# Binder contacts on the helix and flanking loops of PrtN

The binder covers one helix of the target, the pyocin activator protein PrtN from Marinobacterium, and the loops at either end of it. Structures here are modelled, and effects on binding are predicted by scoring those modelled interfaces; nothing is measured.

Target sequence: MSTQPKEKPRTKTLFMLMAEFDGAPAVELKRCYHYLGYDTAAHAERDACERGLEVPCFRSRNSQKSKRMVHLEDLAKHIDRYAEAARDEFNKIHGRAA

Starting binder sequence: SPEEDREEGLQAVKEVGNRASPAKLRRMISGFERTLAENQRSGDRDPLLDRAYKRAIAFLKRLLAQ

Folding the sequences together gives this model.
Amino acid sequence: MSTQPKEKPRTKTLFMLMAEFDGAPAVELKRCYHYLGYDTAAHAERDACERGLEVPCFRSRNSQKSKRMVHLEDLAKHIDRYAEAARDEFNKIHGRAA
Amino acid sequence: SPEEDREEGLQAVKEVGNRASPAKLRRMISGFERTLAENQRSGDRDPLLDRAYKRAIAFLKRLLAQ
Repeated sequence: MSTQPKEKPRTKTLFMLMAEFDGAPAVELKRCYHYLGYDTAAHAERDACERGLEVPCFRSRNSQKSKRMVHLEDLAKHIDRYAEAARDEFNKIHGRAA
Repeated sequence: SPEEDREEGLQAVKEVGNRASPAKLRRMISGFERTLAENQRSGDRDPLLDRAYKRAIAFLKRLLAQ
């Protein structure tokens, strides 16, 4: 049974996102969809509606017309998770520990 | 390493800040200050991370003052 410490993104990732997005605590999906692997905002919005994103998203107010937002910390964690997985796979192929 | 992550993050903030308008600088400062305050209220404080936030804030404020 693992303990549940609060997961934190790497400071590098979070600071870079904060610098990009003006220190905002959350960013519109239409401004960050590419970090989630989407080619267009429309694809990201469709997935958010139909099956959900790999990160939590929320509306800026209680209305389906309001903007979908992603918390910057969650975006940073997403980036970190994929980067770590890629490093682990790279190290496996080349015979090194992650 | 955590230290390298903090320094790389700070460098990125400096690069963006050097090109930022006063309005963007004020937004960045506000965001970093808010996040630092939230971190300081958590039960899992990290003094080195707090210092990195303070360094970022100080740099941005210095730019805004010029």

The target surface has three parts. A basic edge carries Lys8, Arg10 and Lys12. A greasy helix face presents Phe15, Met16, Met18 and Ala19. Beyond it, acidic Glu20 and Asp22 lead into a loop of Gly23, Ala24 and Pro25. The binder is a three-helix miniprotein, and the starting design is the first template. A mutant replaces the template only if it is predicted to bind better.

## Helix 1 and the greasy face

The first mutant combines E8P, V16I and R27Q. In the template, binder Glu8 forms a salt bridge with target Lys12, Val16 packs against target Ala19, and Arg27 pairs with target Asp22. The substitutions are predicted to leave the hold of the binder on the target much looser than the template's. No reliable arrangement of the complex emerges, so the new contacts cannot be read. Proline fits poorly inside a helix, which may contribute.

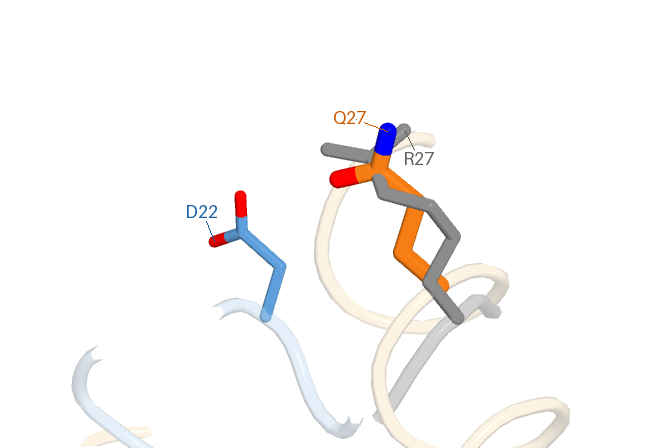
Close-up of R27Q, with the old side chain gray, the new one orange and target residue Asp22 blue. In every panel, a dashed line is a polar contact in that particular model; some don't hold up in repeat predictions, and the text doesn't count them.

The next mutant pairs R6L with G9Y. Binder Arg6 lies against target Thr11, while Gly9 only grazes target Thr11, Lys12 and Phe15. Judged against the template, this variant's predicted hold on the target is far looser. Again the modelled pose is too uncertain to interpret; the bulk of tyrosine in place of glycine is one possible cause.

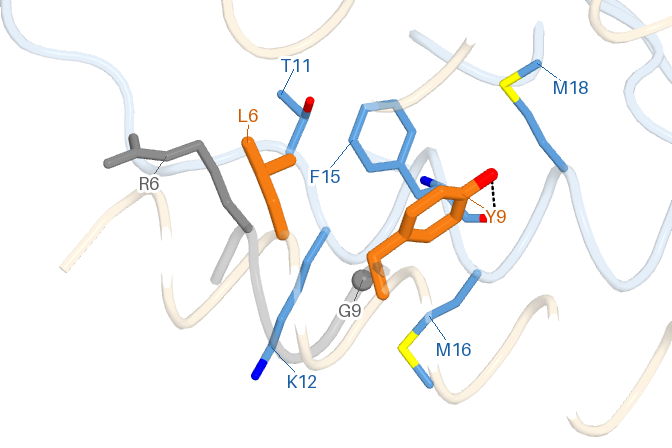
Close-up of G9Y and R6L, with target residues Thr11, Lys12, Phe15, Met16 and Met18.

R6H and Y53F come together next. Arg6 rests on target Thr11, and Tyr53, on helix 3, packs against target Phe15 and Met18. In simulations of the complex, the mutant binds about as favorably as the template, which is kept. His6 still packs on Thr11 and adds a hydrogen bond to it. Phe53 keeps both of its predecessor's contacts, probably because the aromatic ring remains. Nearby, binder Asp5 trades a backbone-to-backbone hydrogen bond with target Lys12 for side-chain hydrogen bonds to the backbone of Thr11 and Lys12.

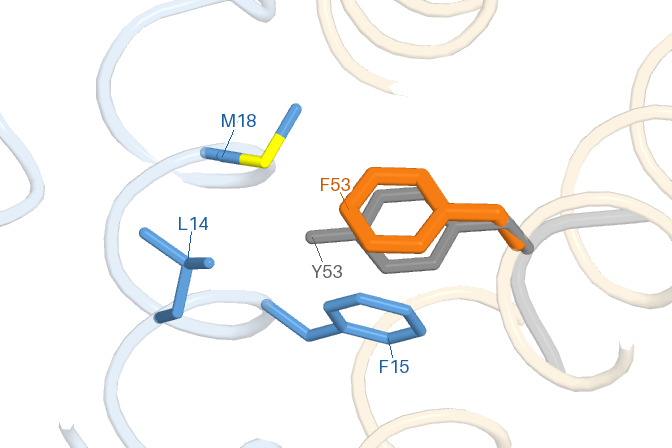
Close-up of Y53F, with target residues Leu14, Phe15 and Met18.

V16I returns, now with F32I. Val16 packs on target Ala19; Phe32, on helix 2, covers target Phe15 and Met18. Binding after these substitutions is predicted to be much worse than that of the template. Ile16 keeps Ala19, but Ile32 loses Phe15, holding Met18 and gaining a backbone hydrogen bond with target Gly23. Binder Arg34 loses its own hydrogen bond to the Gly23 backbone. The missing aromatic ring at position 32 is a plausible factor, though the two substitutions are not separated.

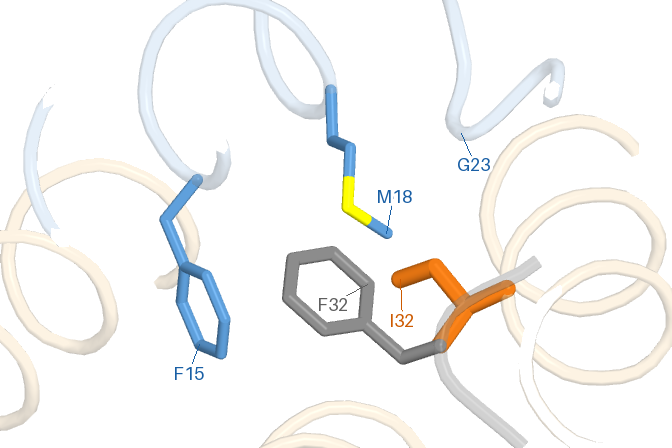
Close-up of F32I, with target residues Phe15, Met18 and Gly23.

## Position 24 and the acidic turn

K24R, S30A and A52L are tried together. Lys24 forms a salt bridge with target Asp22 and a hydrogen bond to the backbone of Ala19. Ser30 has no steady target contact, and Ala52 packs on target Phe15. Binding to the target roughly holds steady, per model, and the template is unchanged. Arg24 retains both contacts and also reaches the backbone of target Glu20; Leu52 stays on Phe15. Keeping the positive charge opposite Asp22 likely helps preserve the interface.

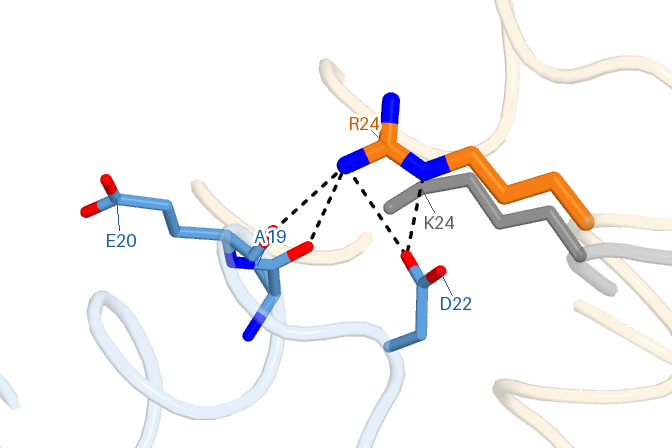
Close-up of K24R, with target residues Ala19, Glu20 and Asp22.

Another mutant carries K24Y and G31D. Lys24 has the contacts just described, and Gly31 lightly touches target Met18 and Gly23. Bearing these substitutions, the binder is predicted to bind the target far less strongly. The pose is not dependable enough to assign contacts. Tyrosine cannot supply lysine's positive charge to Asp22, a likely but unisolated handicap.

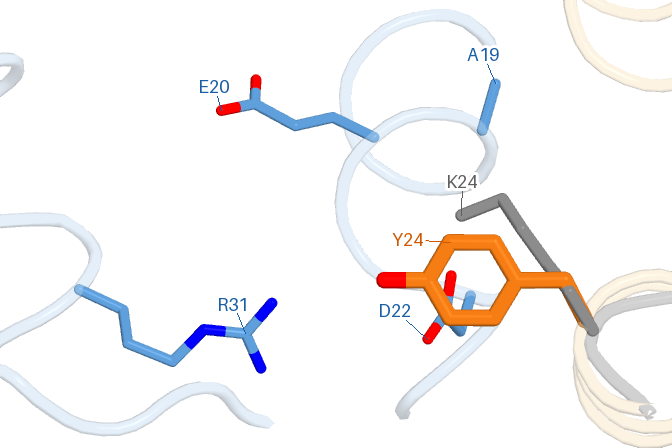
Close-up of K24Y, laid onto the earlier design's pose, with target residues Ala19, Glu20, Asp22 and Arg31.

D5S and Y53E follow. Asp5 pairs with target Arg10 and meets Lys12 through packing and a backbone hydrogen bond; Tyr53 packs on Phe15 and Met18. The two substitutions are predicted to leave the binder's hold on the target looser than the template's. Ser5 hydrogen-bonds to the backbone of Thr11 and Lys12 but has no salt bridge with Arg10. Glu53 keeps Phe15 and loses Met18. A charged side chain probably suits this greasy patch poorly, though the loss at position 5 may matter as much.

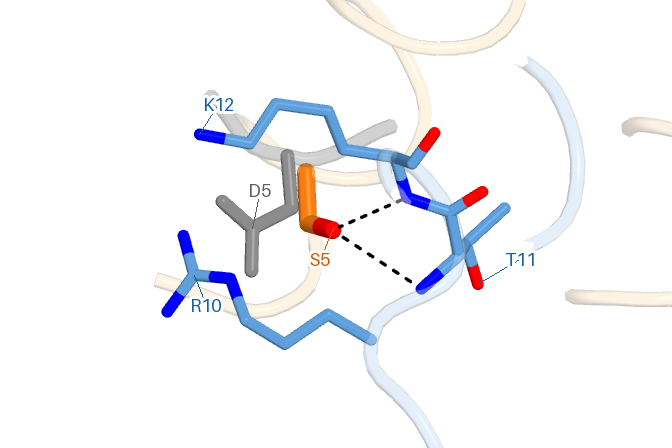
Close-up of D5S, with target residues Arg10, Thr11 and Lys12.

K24R is then combined with Y53I. Lys24 bonds to Asp22 and the Ala19 backbone, and Tyr53 covers Phe15 and Met18. Judged against the template, this variant's predicted hold on the target is firmer, and it becomes the new template. Arg24 again adds the Glu20 backbone, while Ile53 makes only light contact with Phe15 and Met18. Elsewhere, binder Val13 reaches Ala19, Phe32 reaches Gly23, and Thr35 hydrogen-bonds to the Gly23 backbone. The gain may come from this resettling; the contacts do not show which substitution is responsible.

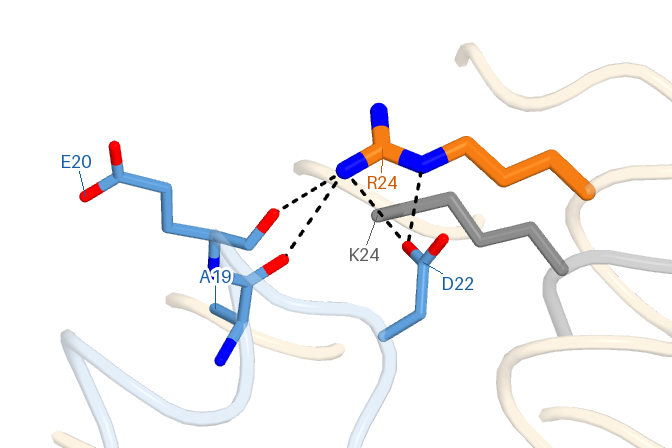
Close-up of K24R, with target residues Ala19, Glu20 and Asp22.

## The basic edge and its neighbors

On this template, D5L, E38D and A52V are combined. Asp5 pairs with target Arg10 and packs on Lys12, Glu38 packs on and hydrogen-bonds to target His71, and Ala52 meets Phe15. In simulations of the complex, the mutant binds far less favorably than the template. Leu5 has no steady contact, Asp38 only brushes Pro25 and His71, and Val52 still packs on Phe15. Binder Asp44 also loses its salt bridge with target Lys8. Leucine's lack of charge beside Arg10 is a likely contributor.

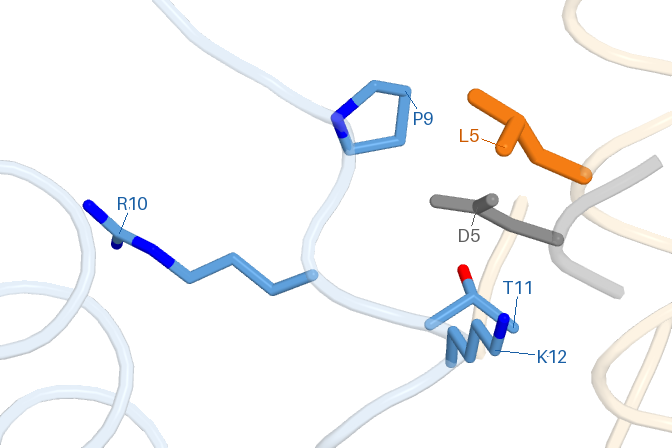
Close-up of D5L, with target residues Pro9, Arg10, Thr11 and Lys12.

D5L recurs with R34E and D44E. Asp5 pairs with Arg10, Arg34 packs on target Pro25, and Asp44 forms a salt bridge with Lys8. Binding after these substitutions is predicted to be worse than that of the template. Leu5 now packs on Arg10 and Lys12, and Glu34 still packs on Pro25, but Glu44 has no steady contact. The loss of two salt bridges to the basic edge probably weighs against the mutant.

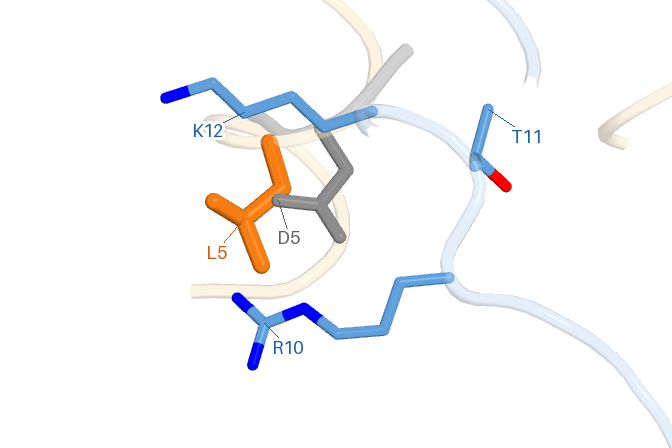
Close-up of D5L, with target residues Arg10, Thr11 and Lys12.

D5N and R27Q make up the next mutant. Asp5 pairs with Arg10, and Arg27 with Asp22. Binding to the target drops sharply, per model. Asn5 packs on Lys12 alone, and Gln27 scarcely meets Asp22. Both replacements are neutral, so the likely cost is a salt bridge at each end of the interface.

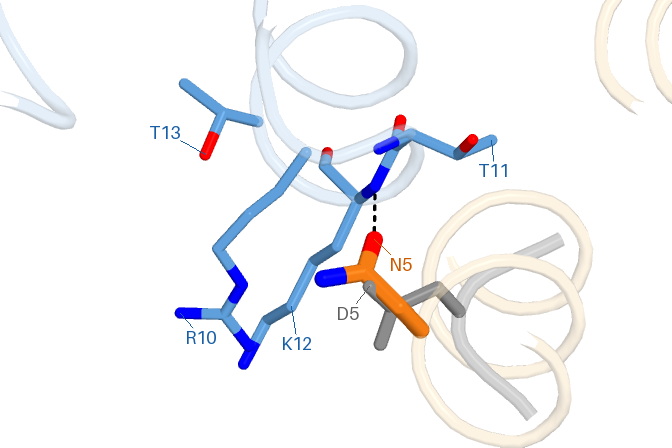
Close-up of D5N, with target residues Arg10, Thr11, Lys12 and Thr13.

F32Q is paired with I53F. Phe32 packs on Met18 and Gly23 and shares a backbone hydrogen bond with Gly23; Ile53 lightly touches Phe15 and Met18. Bearing these substitutions, the binder is predicted to bind the target far less strongly. The contacts cannot be assigned with confidence. A polar glutamine facing Met18 is a plausible liability.

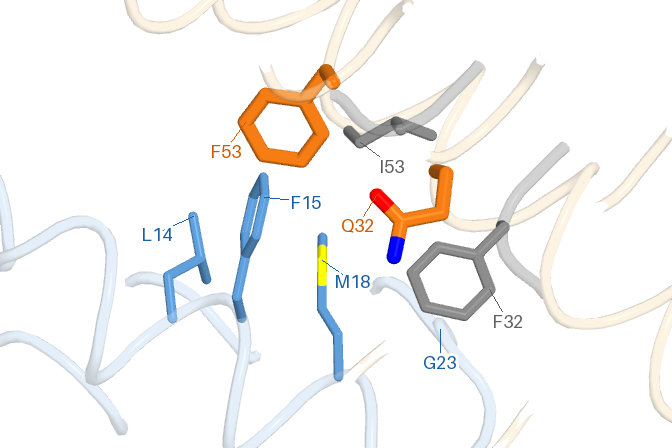
Close-up of F32Q and I53F, with target residues Leu14, Phe15, Met18 and Gly23.

D5L appears once more, with F32M. Asp5 pairs with Arg10, and Phe32 has the contacts just given. The substitutions are predicted to leave the binder's hold on the target much looser than the template's. Met32 reproduces every listed contact of Phe32, whereas Leu5 only skims Arg10 and Lys12. The missing charge at position 5 is therefore the clearer suspect, though not an isolated one.

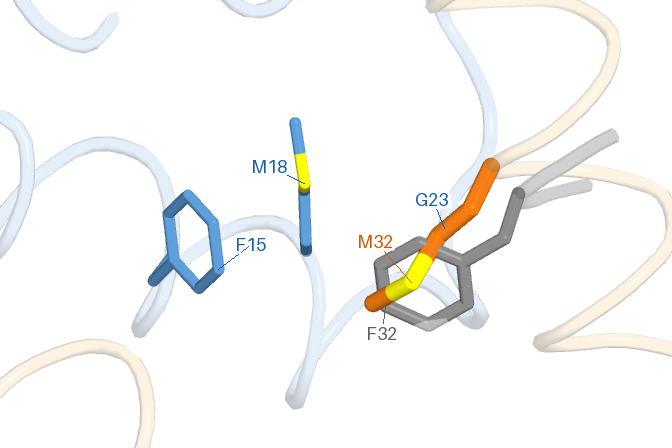
Close-up of F32M, with target residues Phe15, Met18 and Gly23.

## The Pro25 corner and the center

T35S, E38V and A52L are introduced together. Thr35 hydrogen-bonds to the Gly23 backbone, Glu38 engages His71, and Ala52 packs on Phe15. Judged against the template, this variant's predicted hold on the target is firmer, and it becomes the template. Ser35 keeps its hydrogen bond, Val38 moves from His71 to Pro25, and Leu52 remains on Phe15. Phe32 regains Phe15, and Asp5 packs on Arg10 again. Added nonpolar surface at positions 38 and 52 may help, but the contributions are not separated.

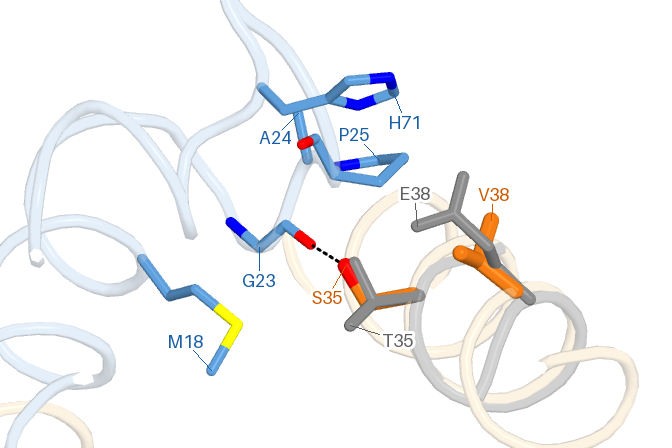
Close-up of T35S and E38V, with target residues Met18, Gly23, Ala24, Pro25 and His71.

D5W, V13M and F32N come next. Asp5 pairs with Arg10, Val13 packs on Phe15 and Ala19, and Phe32 covers Phe15, Met18 and Gly23. In simulations of the complex, the mutant binds far less favorably than the template. Trp5 packs on Pro9, Thr11 and Lys12 without a salt bridge. Met13 trades Phe15 for Met18, and Asn32 retains only the backbone hydrogen bond with Gly23. Small, polar asparagine probably covers the greasy face poorly.

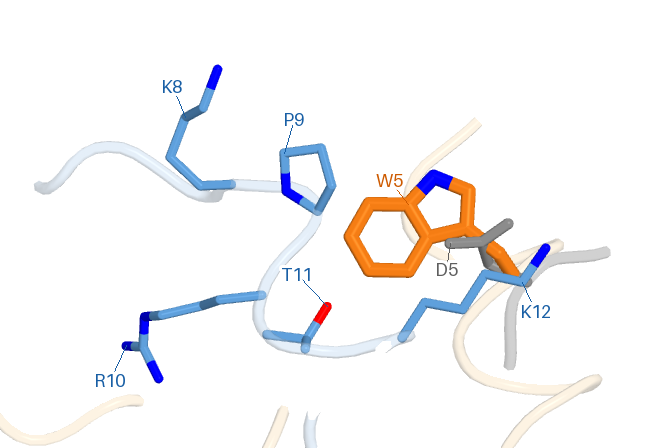
Close-up of D5W, with target residues Lys8, Pro9, Arg10, Thr11 and Lys12.

R34E, L52A and I53Y are combined. Arg34 packs on Pro25, Leu52 on Phe15, and Ile53 lightly touches Phe15. Binding after these substitutions is predicted to be worse than that of the template. Glu34 and Ala52 keep their partners, and Tyr53 packs on both Phe15 and Met18. Val13 loses Ala19, and Phe32 loses its backbone hydrogen bond. These shifts do not clearly explain the result; alanine's smaller nonpolar surface may contribute.

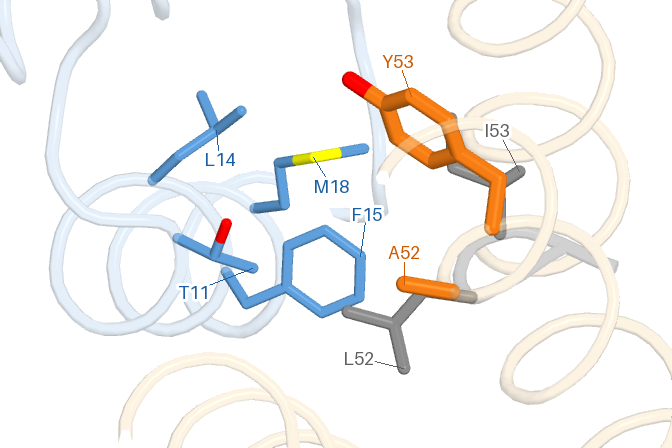
Close-up of I53Y and L52A, with target residues Thr11, Leu14, Phe15 and Met18.

G31D is tried with R34N. Gly31 lightly touches the loop from Asp22 to Pro25, and Arg34 packs on Pro25. Binding to the target drops sharply, per model. Asp31 packs on Gly23 and Ala24, while Asn34 barely reaches Pro25. Asp5 shifts its salt bridge from Arg10 to Lys12. A new negative charge near Asp22 is probably unfavorable.

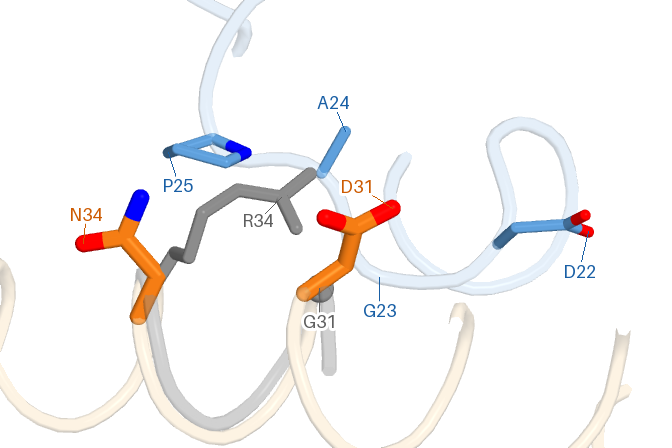
Close-up of G31D and R34N, with target residues Asp22, Gly23, Ala24 and Pro25.

## The complete interface

The overall best is the template carrying K24R, T35S, E38V, A52L and Y53I, predicted to bind far better than the starting design.

Final binder sequence: SPEEDREEGLQAVKEVGNRASPARLRRMISGFERSLAVNQRSGDRDPLLDRLIKRAIAFLKRLLAQ

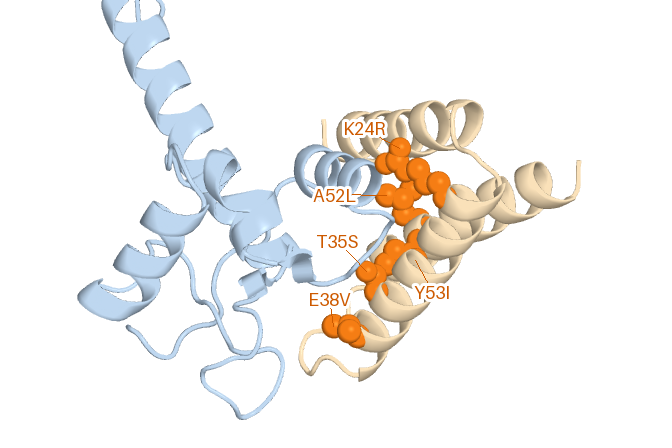
The whole final complex, with the target pale blue, the binder pale orange and the side chains that differ from the start shown as orange spheres.

## What this target wants from a binder

The predictions favor matching charge at both ends of the site. At the basic edge, acidic Asp5, Glu8 and Asp44 face Arg10, Lys12 and Lys8. Every mutant that replaces Asp5, whether with serine, leucine, asparagine or tryptophan, is predicted to be weaker, though always alongside other changes. At the acidic turn, Arg24 and Arg27 answer Asp22; lysine also serves at position 24, while neutral replacements at either position appear only in weaker mutants.

Between these ends, the greasy face calls for nonpolar side chains. Phenylalanine is the safest choice at position 32, since isoleucine, glutamine, methionine and asparagine all occur in much weaker mutants. Position 52 accepts alanine or leucine, with leucine in the final design. Position 53 tolerates an aromatic ring in the starting context and carries isoleucine in the best one; glutamate there is best avoided. Near the loop, Ser35 bonds to the Gly23 backbone and Val38 covers Pro25.

The predictions also advise against proline at position 8, bulk at Gly9 and acid at Gly31. Because those changes were never tested alone, they remain cautions, not rules.